A tyrosine on a loop of thioredoxin-interacting protein marks one end of this binding site, with a tryptophan and a phenylalanine from the binder gathered against it. Beyond it runs a long stretch of target β-strands.

The target sequence: LTHAASVILKFTRPLAPSFQGKYGGVSYFITAYIDQDQLPPLEARKSFEVVENIDVNTPSLLSPVGGSKEKRVTFFFLSDGYVCIAAKIDRKGYCPGEIAINAQFQNNCSRIVVPKAAILAKQTYLVNGRTKIFREKLTSVRGNHIITGMSVSWQGKSLRIPKVTPSINSNMIRLEYSLLIYVHIPGTNKLVLELPVVIGTIPYSGFNSRSSSVTSIASNSSASMSWPRFEFPEQMEAPPCYVDRADNSLIDSPTSPLLNEYDRVLDSPIFMCVPPPTYTEVSE

The starting design, a 92-residue minibinder: DDDDIVVIVVVKKDDDDGDEVEAYLRVSLPDLDIDYDDDDDKDSILILEVSQEFWFNGDKIKISQKVKVEKIKPGDKKKAEADVNLPDKKKK

Here is the predicted structure of the unmutated complex.
């Protein structure tokens, strides 16, 4: 015989999204117990996923993001010129799929340099006043090398955002994404420009408004000074997280442990910040 | 057995009061034994336990709350609501 029950559970507090990361995670399950008179009780357990909906059409996520950065290069203790990056993306919020990058790179040093871009994921764990961080590269793209004295422009350079967990801003776990636009310079640390990105669940609807068909802003790059001027939002939306406890700040962290903390992550193999496998792997 | 109980969870976000989430559960009990004598208020009691498990560096913290759904009859579609308040002490 079959019995049916429908139970609505109303949660009085926000649920942290489900997550399985490098150092921690959040899982949910429901256990049903059937207490039967004079029979052994029945028990069953079922996992479920909590996914926070993030609508990338929210006004704060529609704002463009951009910036510029430059680095003086040295060789054998002598000045060897400089390298510059300027970059902009059309909005802060994206879903898995393509992101189009507008950038300018200027090589005024004696070395041949290589422009690249990557999406990084940053997992931050805030537990008992401790902070632990894990960074991983999700995807990357490489441009043509740039010889001395030359500039290169990306006009809508495509980078694929893989299917990954949407951004998380919970009390104990944060999952944040960024687009790193960088230049590999032989013999020294990379020049890295970091742009914040939010990966959401409800896709950008402006494709129906045809921003993609009107073309990228390819013809609008100003080449005077070799740097386009980007309209940076007056304030970037900070996550509503509370960073009064910096990363491992209770451990006396230096403000910058190394000159460029991204060097090792950017050279690492690509890792994916993915949900757990859907069910015990059935292979083999 | 897991096939005796089917659980379907729908998570809803409510934008009016921040991150409030509503979930509901549907339970089907195909193998429930009916060795009963028509004292239907005491024969089968369904209890649901909603659990959140947080792990960090090998340590696990499980926070749960039980919701009692009293009796289940053949052909009945029982609808119940419960407030679930998973505590904020998820340290460790």
């Amino acid at each position: 015989l079959t019995h049916a029950a429908s139970v609505i559970l109303k949660f009085t507090r926000p649920l942290a999204p489900s997550f399985q990361g490098k150092y921690g995670g959040v899982s949910y399950f429901i256990t049903a117990y059937i207490d039967q008179d004079q029979l052994p009780p029945l028990e069953a357990r079922k996992s479920f996923e909590v996914v926070e909906n993030i609508d990338v059409n929210t006004p704060s996520l529609l704002s463009p993001v951009g910036g510029s950065k430059e680095k003086r290069v040295t060789f054998f203790f002598l000045s060897d010129g400089y390298v510059c990056i300027a970059a902009k993306i059309d909005r802060k919020g994206y879903c898995p799929g393509e992101i189009a990058i507008n950038a300018q790179f200027q090589n005024n040093c004696s070395r041949i340099v290589v422009p690249k871009a990557a999406i990084l994921a940053k997992q931050t764990y805030l537990v008992n006043g401790r902070t632990k961080i894990f960074r991983e590269k999700l995807t990357s793209v490489r441009g043509n090398h740039i010889i001395t004295g030359m500039s290169v422009s990306w006009q809508g350079k495509s980078l694929r955002i893989p299917k990954v967990t949407p951004s998380i801003n919970s009390n104990m776990i944060r999952l944040e994404y960024s687009l790193l636009i960088y230049v590999h310079i032989p013999g020294t640390n990379k020049l890295v420009l970091e742009l914040p990105v939010v990966i959401g669940t409800i896709p950008y609807s402006g494709f129906n408004s045809r921003s993609s068909s009107v073309t990228s802003i390819a013809s609008n790059s100003s080449a005077s000074m070799s740097w386009p001027r980007f309209e940076f939002p007056e304030q970037m939306e900070a996550p509503p997280c509370y960073v009064d406890r910096a990363d491992n700040s209770l451990i006396d962290s230096p403000t910058s442990p190394l000159l460029n903390e991204y060097d090792r992550v950017l050279d690492s193999p690509i890792f994916m910040c993915v949900p757990p496998p859907t069910y015990t792997e059935v292979s083999e | 057995d897991d096939d005796d109980i089917v659980v379907i969870v729908v998570v809803k976000k409510d934008d009016d009061d921040g991150d409030e989430v509503e979930a509901y559960l549907r339970v089907s009990l195909p193998d429930l034994d009916i060795d009963y004598d028509d004292d239907d208020d005491k024969d089968s009691i369904l209890i649901l336990e909603v659990s959140q498990e947080f792990w960090f560096n090998g340590d696990k913290i499980k926070i749960s709350q039980k919701v009692k759904v009293e009796k289940i009859k053949p052909g009945d579609k029982k609808k119940a609501e419960a407030d679930v308040n998973l505590p904020d002490k998820k340290k460790k």

All structures and binding outcomes here are computed, and none has been tested by experiment.

That tyrosine is the target's Tyr23. The binder's third strand pairs through backbone hydrogen bonds with target residues from Gly25 to Asp35, and its fifth strand pairs with those from Ser6 to Lys10. Each mutant is compared with the template, meaning the best design so far.

## Positions 9 and 30

The first mutant is V9I/P30F. Binder Val9, in the first strand, rests on target Phe48, while the loop residue Pro30 has no stable partner. In this model, the pair appears to leave binding no better or worse. The pose shifts, Ile9 meets target Leu9 and Ile30, and Phe30 finds no partner. Gains and losses nearby may cancel. The template stays.

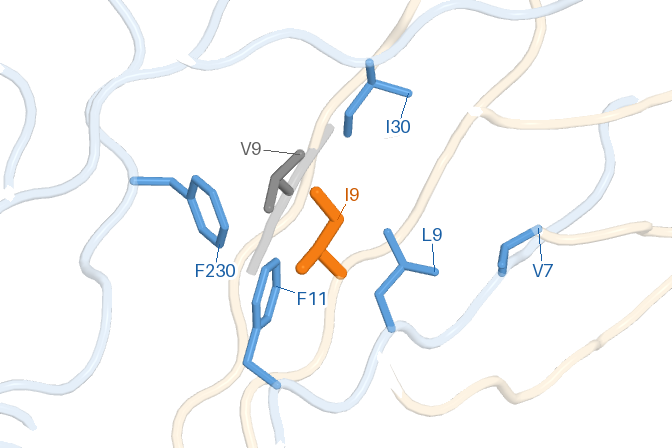
V9I near target Leu9, Phe11 and Ile30, with the old binder overlaid on the new pose, the old side chain gray, the new one orange and target residues blue. These views use one predicted model apiece and draw its polar contacts as dashes; the text counts only contacts that most of the models share.

## Position 86

L86F enlarges a binder loop residue that only grazes target Phe11 and Arg13. Once it is made, the predicted interaction is preserved. The ring lies against target Phe11 and Leu15, reasonable hydrophobic company, but this brings no evident advantage and is not kept.

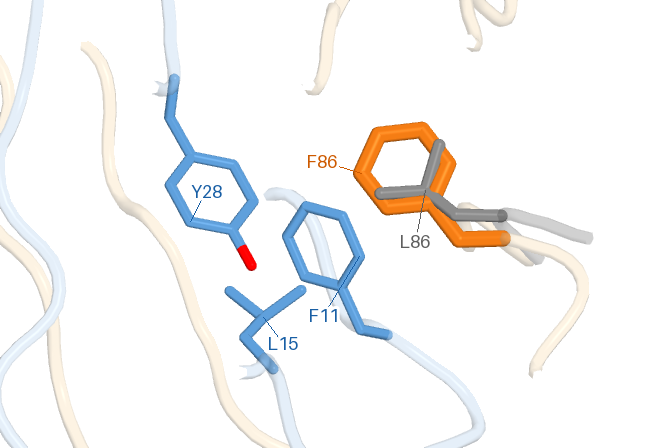
L86F beside target Phe11, Leu15 and Tyr28.

## Position 50

Binder Val50, in the third strand, sits on target Leu9, Phe11 and Ile30. With V50F, the binder is predicted to hold the target much as the template does. The ring also reaches target Tyr28 and Phe48, and the pose shifts. Valine may already cover this hydrophobic patch adequately, and it stays.

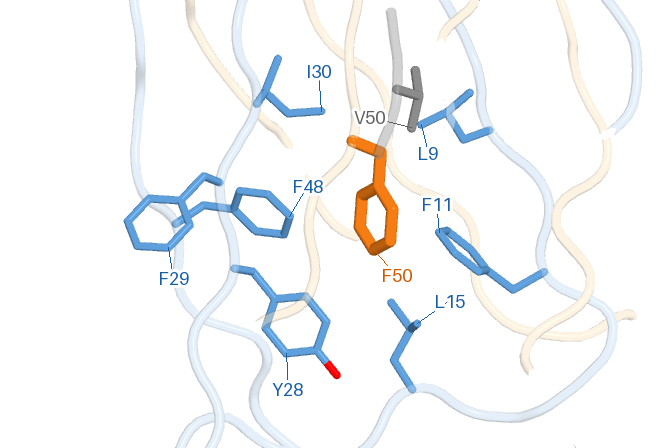
V50F among target Leu9, Phe11, Tyr28, Ile30 and Phe48.

## Positions 7 and 84

Next comes V7N/V84A. Binder Val7 leans on target Lys46 from the first strand. Val84, in a loop, touches target Leu9 and Phe11 and makes backbone hydrogen bonds with Lys10 and Thr12. Modelled binding appears about the same. The pose is different, however, with Asn7 brushing target Ala5 and Ser6 and Ala84 disengaged. These contacts do not explain the tie, and the template stands.

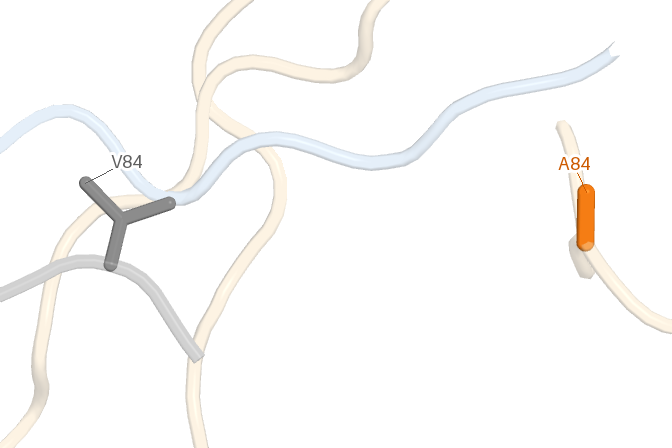
V84A, with the old binder overlaid on the new pose and no target residue close enough to draw.

## Position 25

L25T places a smaller, polar side chain in the binder's second strand, where leucine skims target Ala5, Ser6 and Val7. The computed interaction holds at the template's level. In a shifted pose, Thr25 meets target Phe48, and first-strand contacts move from target Ala44 and Lys46 toward Ala5, Val7 and Leu9. This looks like an even exchange and is not retained.

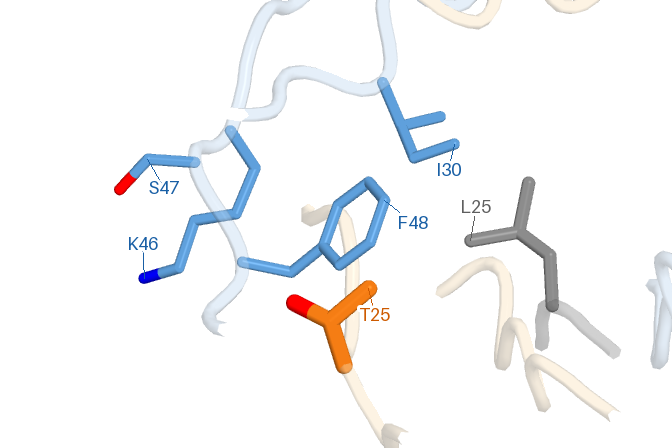
V-shaped side chains aside, L25T is shown near target Ile30, Lys46 and Phe48, with the old binder overlaid.

## Positions 28 and 33

S28T/D33L alters a second-strand residue and a loop residue of the binder, neither in regular contact with the target. Predicted binding is about as tight as before. The new residues make no lasting contact either, which probably explains the indifference. Neither is kept.

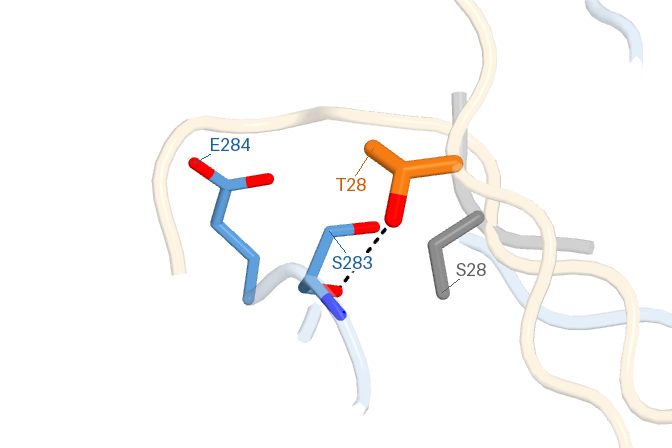
S28T near target Ser283 and Glu284, with the old binder overlaid.

## Positions 46 and 84

In L46F/V84A, the binder's third-strand Leu46 lightly touches target Ala5, Ala32, Tyr33 and Ile34, and Val84 lies on Leu9 and Phe11. The model finds binding neither improved nor impaired. Phe46 settles on target Ile34, while Ala84 again disengages. Both mutants containing V84A take a different pose, suggesting that the valine helps to position the binder, although it is never changed alone. The template is unchanged.

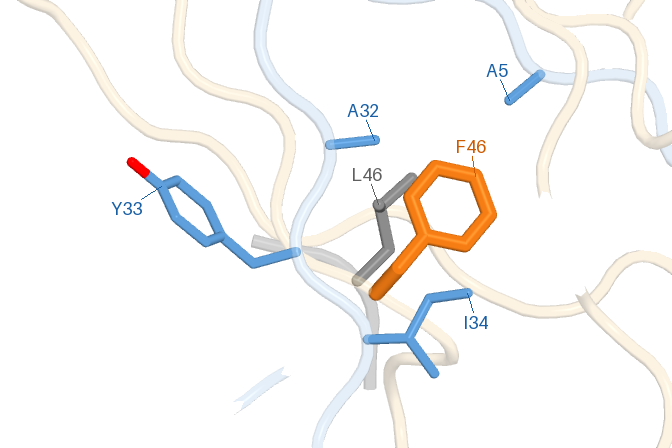
L46F beside target Ala5, Ala32, Tyr33 and Ile34.

## Positions 52 and 83

Now consider Q52V/D83E. Binder Gln52, in the third strand, touches target Val26 and Tyr28 and hydrogen-bonds to the latter. The loop residue Asp83 only grazes target Lys10 and Thr12. Once both substitutions are made, the predicted interaction is strengthened.

Val52 gives up the hydrogen bond but stays against Tyr28, and Glu83 forms a salt bridge with target Arg13. Binder Leu86 also comes to rest on target Val26. Valine's β-branching suits a strand, and glutamate reaches farther than aspartate, so either or both could be responsible. This mutant becomes the template.

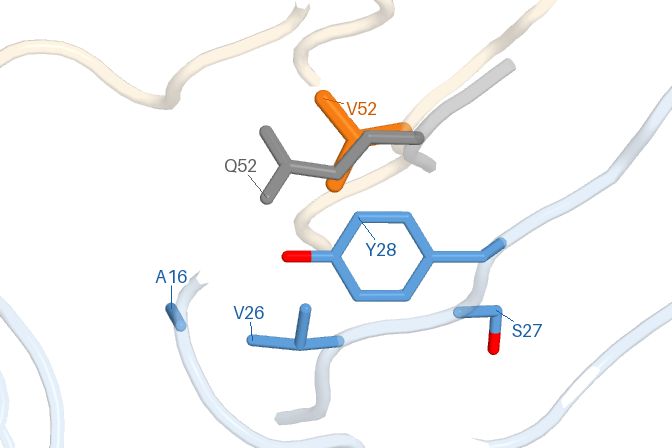
Q52V beside target Val26, Ser27 and Tyr28.

## Positions 13 and 52

K13L/V52G changes binder Lys13, a loop residue salt-bridged to target Glu52, and binder Val52, which lies on Tyr28. The binder is predicted to hold the target more loosely. Leu13 meets target Trp227 in place of the salt bridge, Gly52 scarcely reaches Ser27 and Tyr28, and the pose shifts. The lost charge pair could be to blame, as could a flexible glycine within a paired strand. Both are discarded.

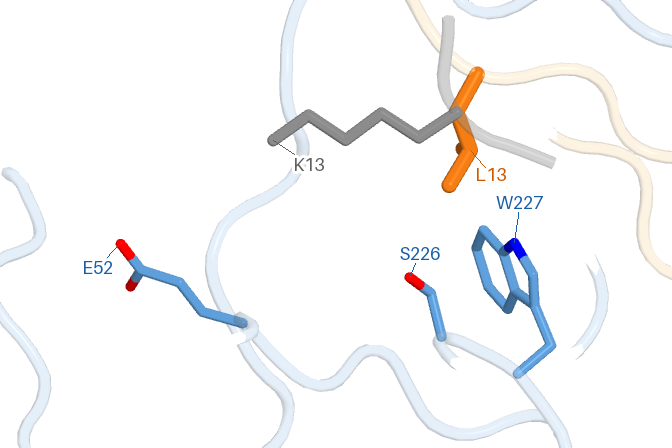
K13L near target Glu52, Ser226 and Trp227.

## Position 29

Binder Leu29, in the second strand, touches target His3 and Ile34 in the starting design but has no stable contact in the current template. In this model, L29F appears to leave binding level. Phe29 lies against both residues and makes a backbone hydrogen bond with His3. Why this earns nothing is unclear from the contacts, and leucine stays.

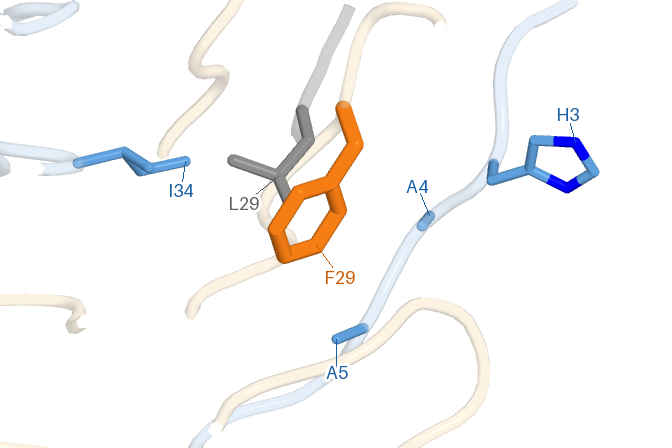
L29F beside target His3, Ala5 and Ile34.

## Positions 75 and 81

In G75I/E81Y, the binder's loop residue Gly75 grazes target Ala4 and Ala5, and its fifth-strand Glu81 now only brushes Lys10 and Thr12. With these substitutions, the computed interaction is undermined. Ile75 gains target Thr2 and Ala4, but Tyr81 has no steady partner. The pose shifts, and binder Asp76 and Lys78 lose their backbone hydrogen bonds to target Ser6. A bulky residue replacing glycine may disturb this pairing, though the tyrosine cannot be cleared. The template stands.

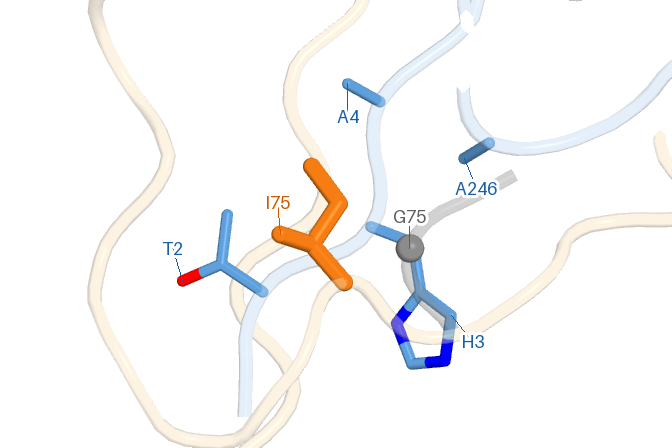
G75I near target Thr2, His3 and Ala4, with the old binder overlaid.

## Positions 9 and 13

V9F/K13L replaces binder Val9, now on target Ile30 and Phe48, and Lys13, the partner of target Glu52. Predicted binding is looser. Phe9 adds target Leu9 and Phe11, while Leu13 has no lasting contact. As the pose shifts, binder Ile5 leaves target Leu42, Glu43 and Ala44. Both mutants containing K13L fare worse, which points toward the salt bridge, but crowding by the ring is also possible. Neither substitution is kept.

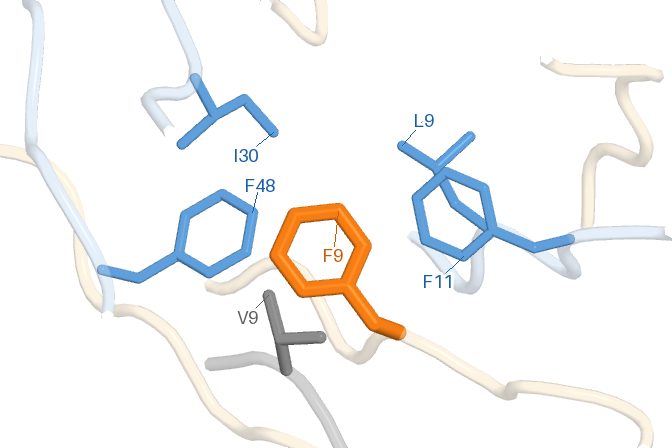
V9F among target Leu9, Phe11, Ile30 and Phe48, with the old binder overlaid.

## Position 11

V11T introduces a hydroxyl into the binder's first strand, where valine rests on target Phe48. Modelled binding appears no better or worse. Thr11 hydrogen-bonds to the backbone of target Val51, perhaps offsetting the lost hydrophobic contact. The pose shifts, and binder Ile5 again leaves target Leu42 and Glu43, so that loss need not be costly in itself. Valine stays.

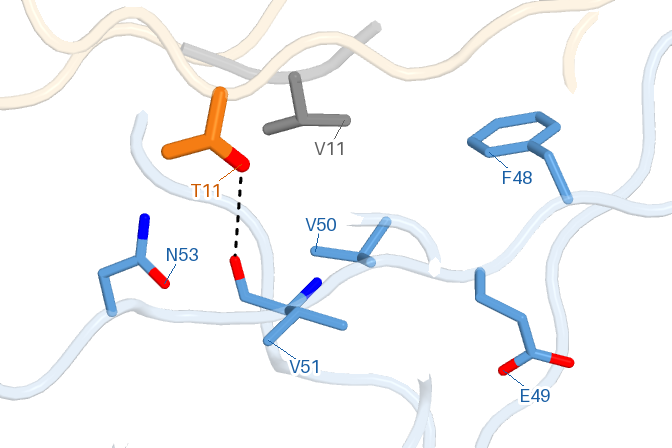
V11T near target Phe48, Val50 and Val51.

## Position 27

V27F enlarges a residue of the binder's second strand that touches target Ile34. Once it is made, the predicted interaction is strengthened. Phe27 keeps Ile34, lies against target His3 and makes a backbone hydrogen bond with it. Elsewhere, binder Glu22 hydrogen-bonds to target Ser6, and Lys13 gains Val50 and the backbone of Leu15. The ring probably spans His3 and Ile34 better than valine can, helping to seat the strand. This substitution is carried forward.

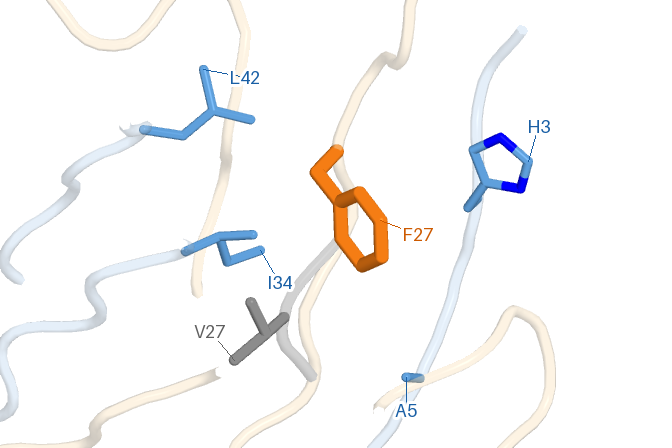
V27F among target His3, Ala5, Ile34 and Leu42, with the old binder overlaid.

## What the target asks of a binder

The best design carries V27F/Q52V/D83E, and its confidently predicted interface is far better than the starting one.

Its sequence: DDDDIVVIVVVKKDDDDGDEVEAYLRFSLPDLDIDYDDDDDKDSILILEVSVEFWFNGDKIKISQKVKVEKIKPGDKKKAEAEVNLPDKKKK

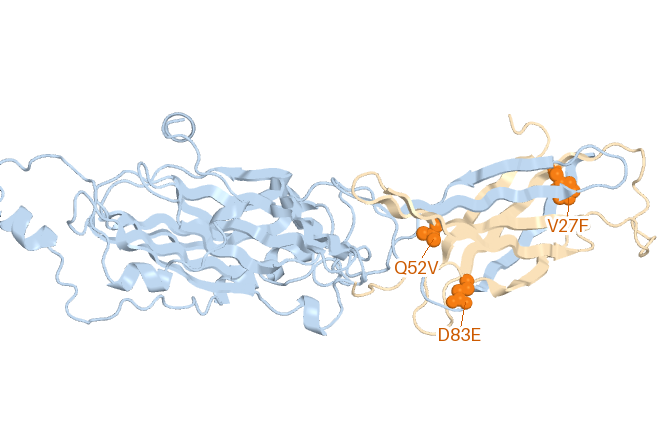
The final complex, with the target pale blue, the binder pale orange and side chains that differ from the start as orange spheres.

The predictions favor extensive backbone pairing, with the binder's second and fifth strands along the target's N-terminal strand and its third along Gly25 to Asp35. Binder Phe54, Trp55 and Phe56 cover the region around target Tyr23, Val127 and Met172, although they are never varied.

The side chain best supported on its own is phenylalanine at binder position 27, against target His3 and Ile34. Valine at 52, on target Tyr28, and glutamate at 83, facing Arg13, are favored as a pair. Valines suffice at binder positions 9 and 50, over the hydrophobic patch around target Ile30 and Phe48, and lysine at 13 seems worth keeping opposite target Glu52.

The models caution against removing that lysine, placing glycine at 52 or phenylalanine at 9, and replacing Gly75 and Glu81 with bulky residues, though each warning comes from paired substitutions. Extra bulk alone is no recipe: rings at binder positions 29, 50 and 86 add contacts without improving predicted binding.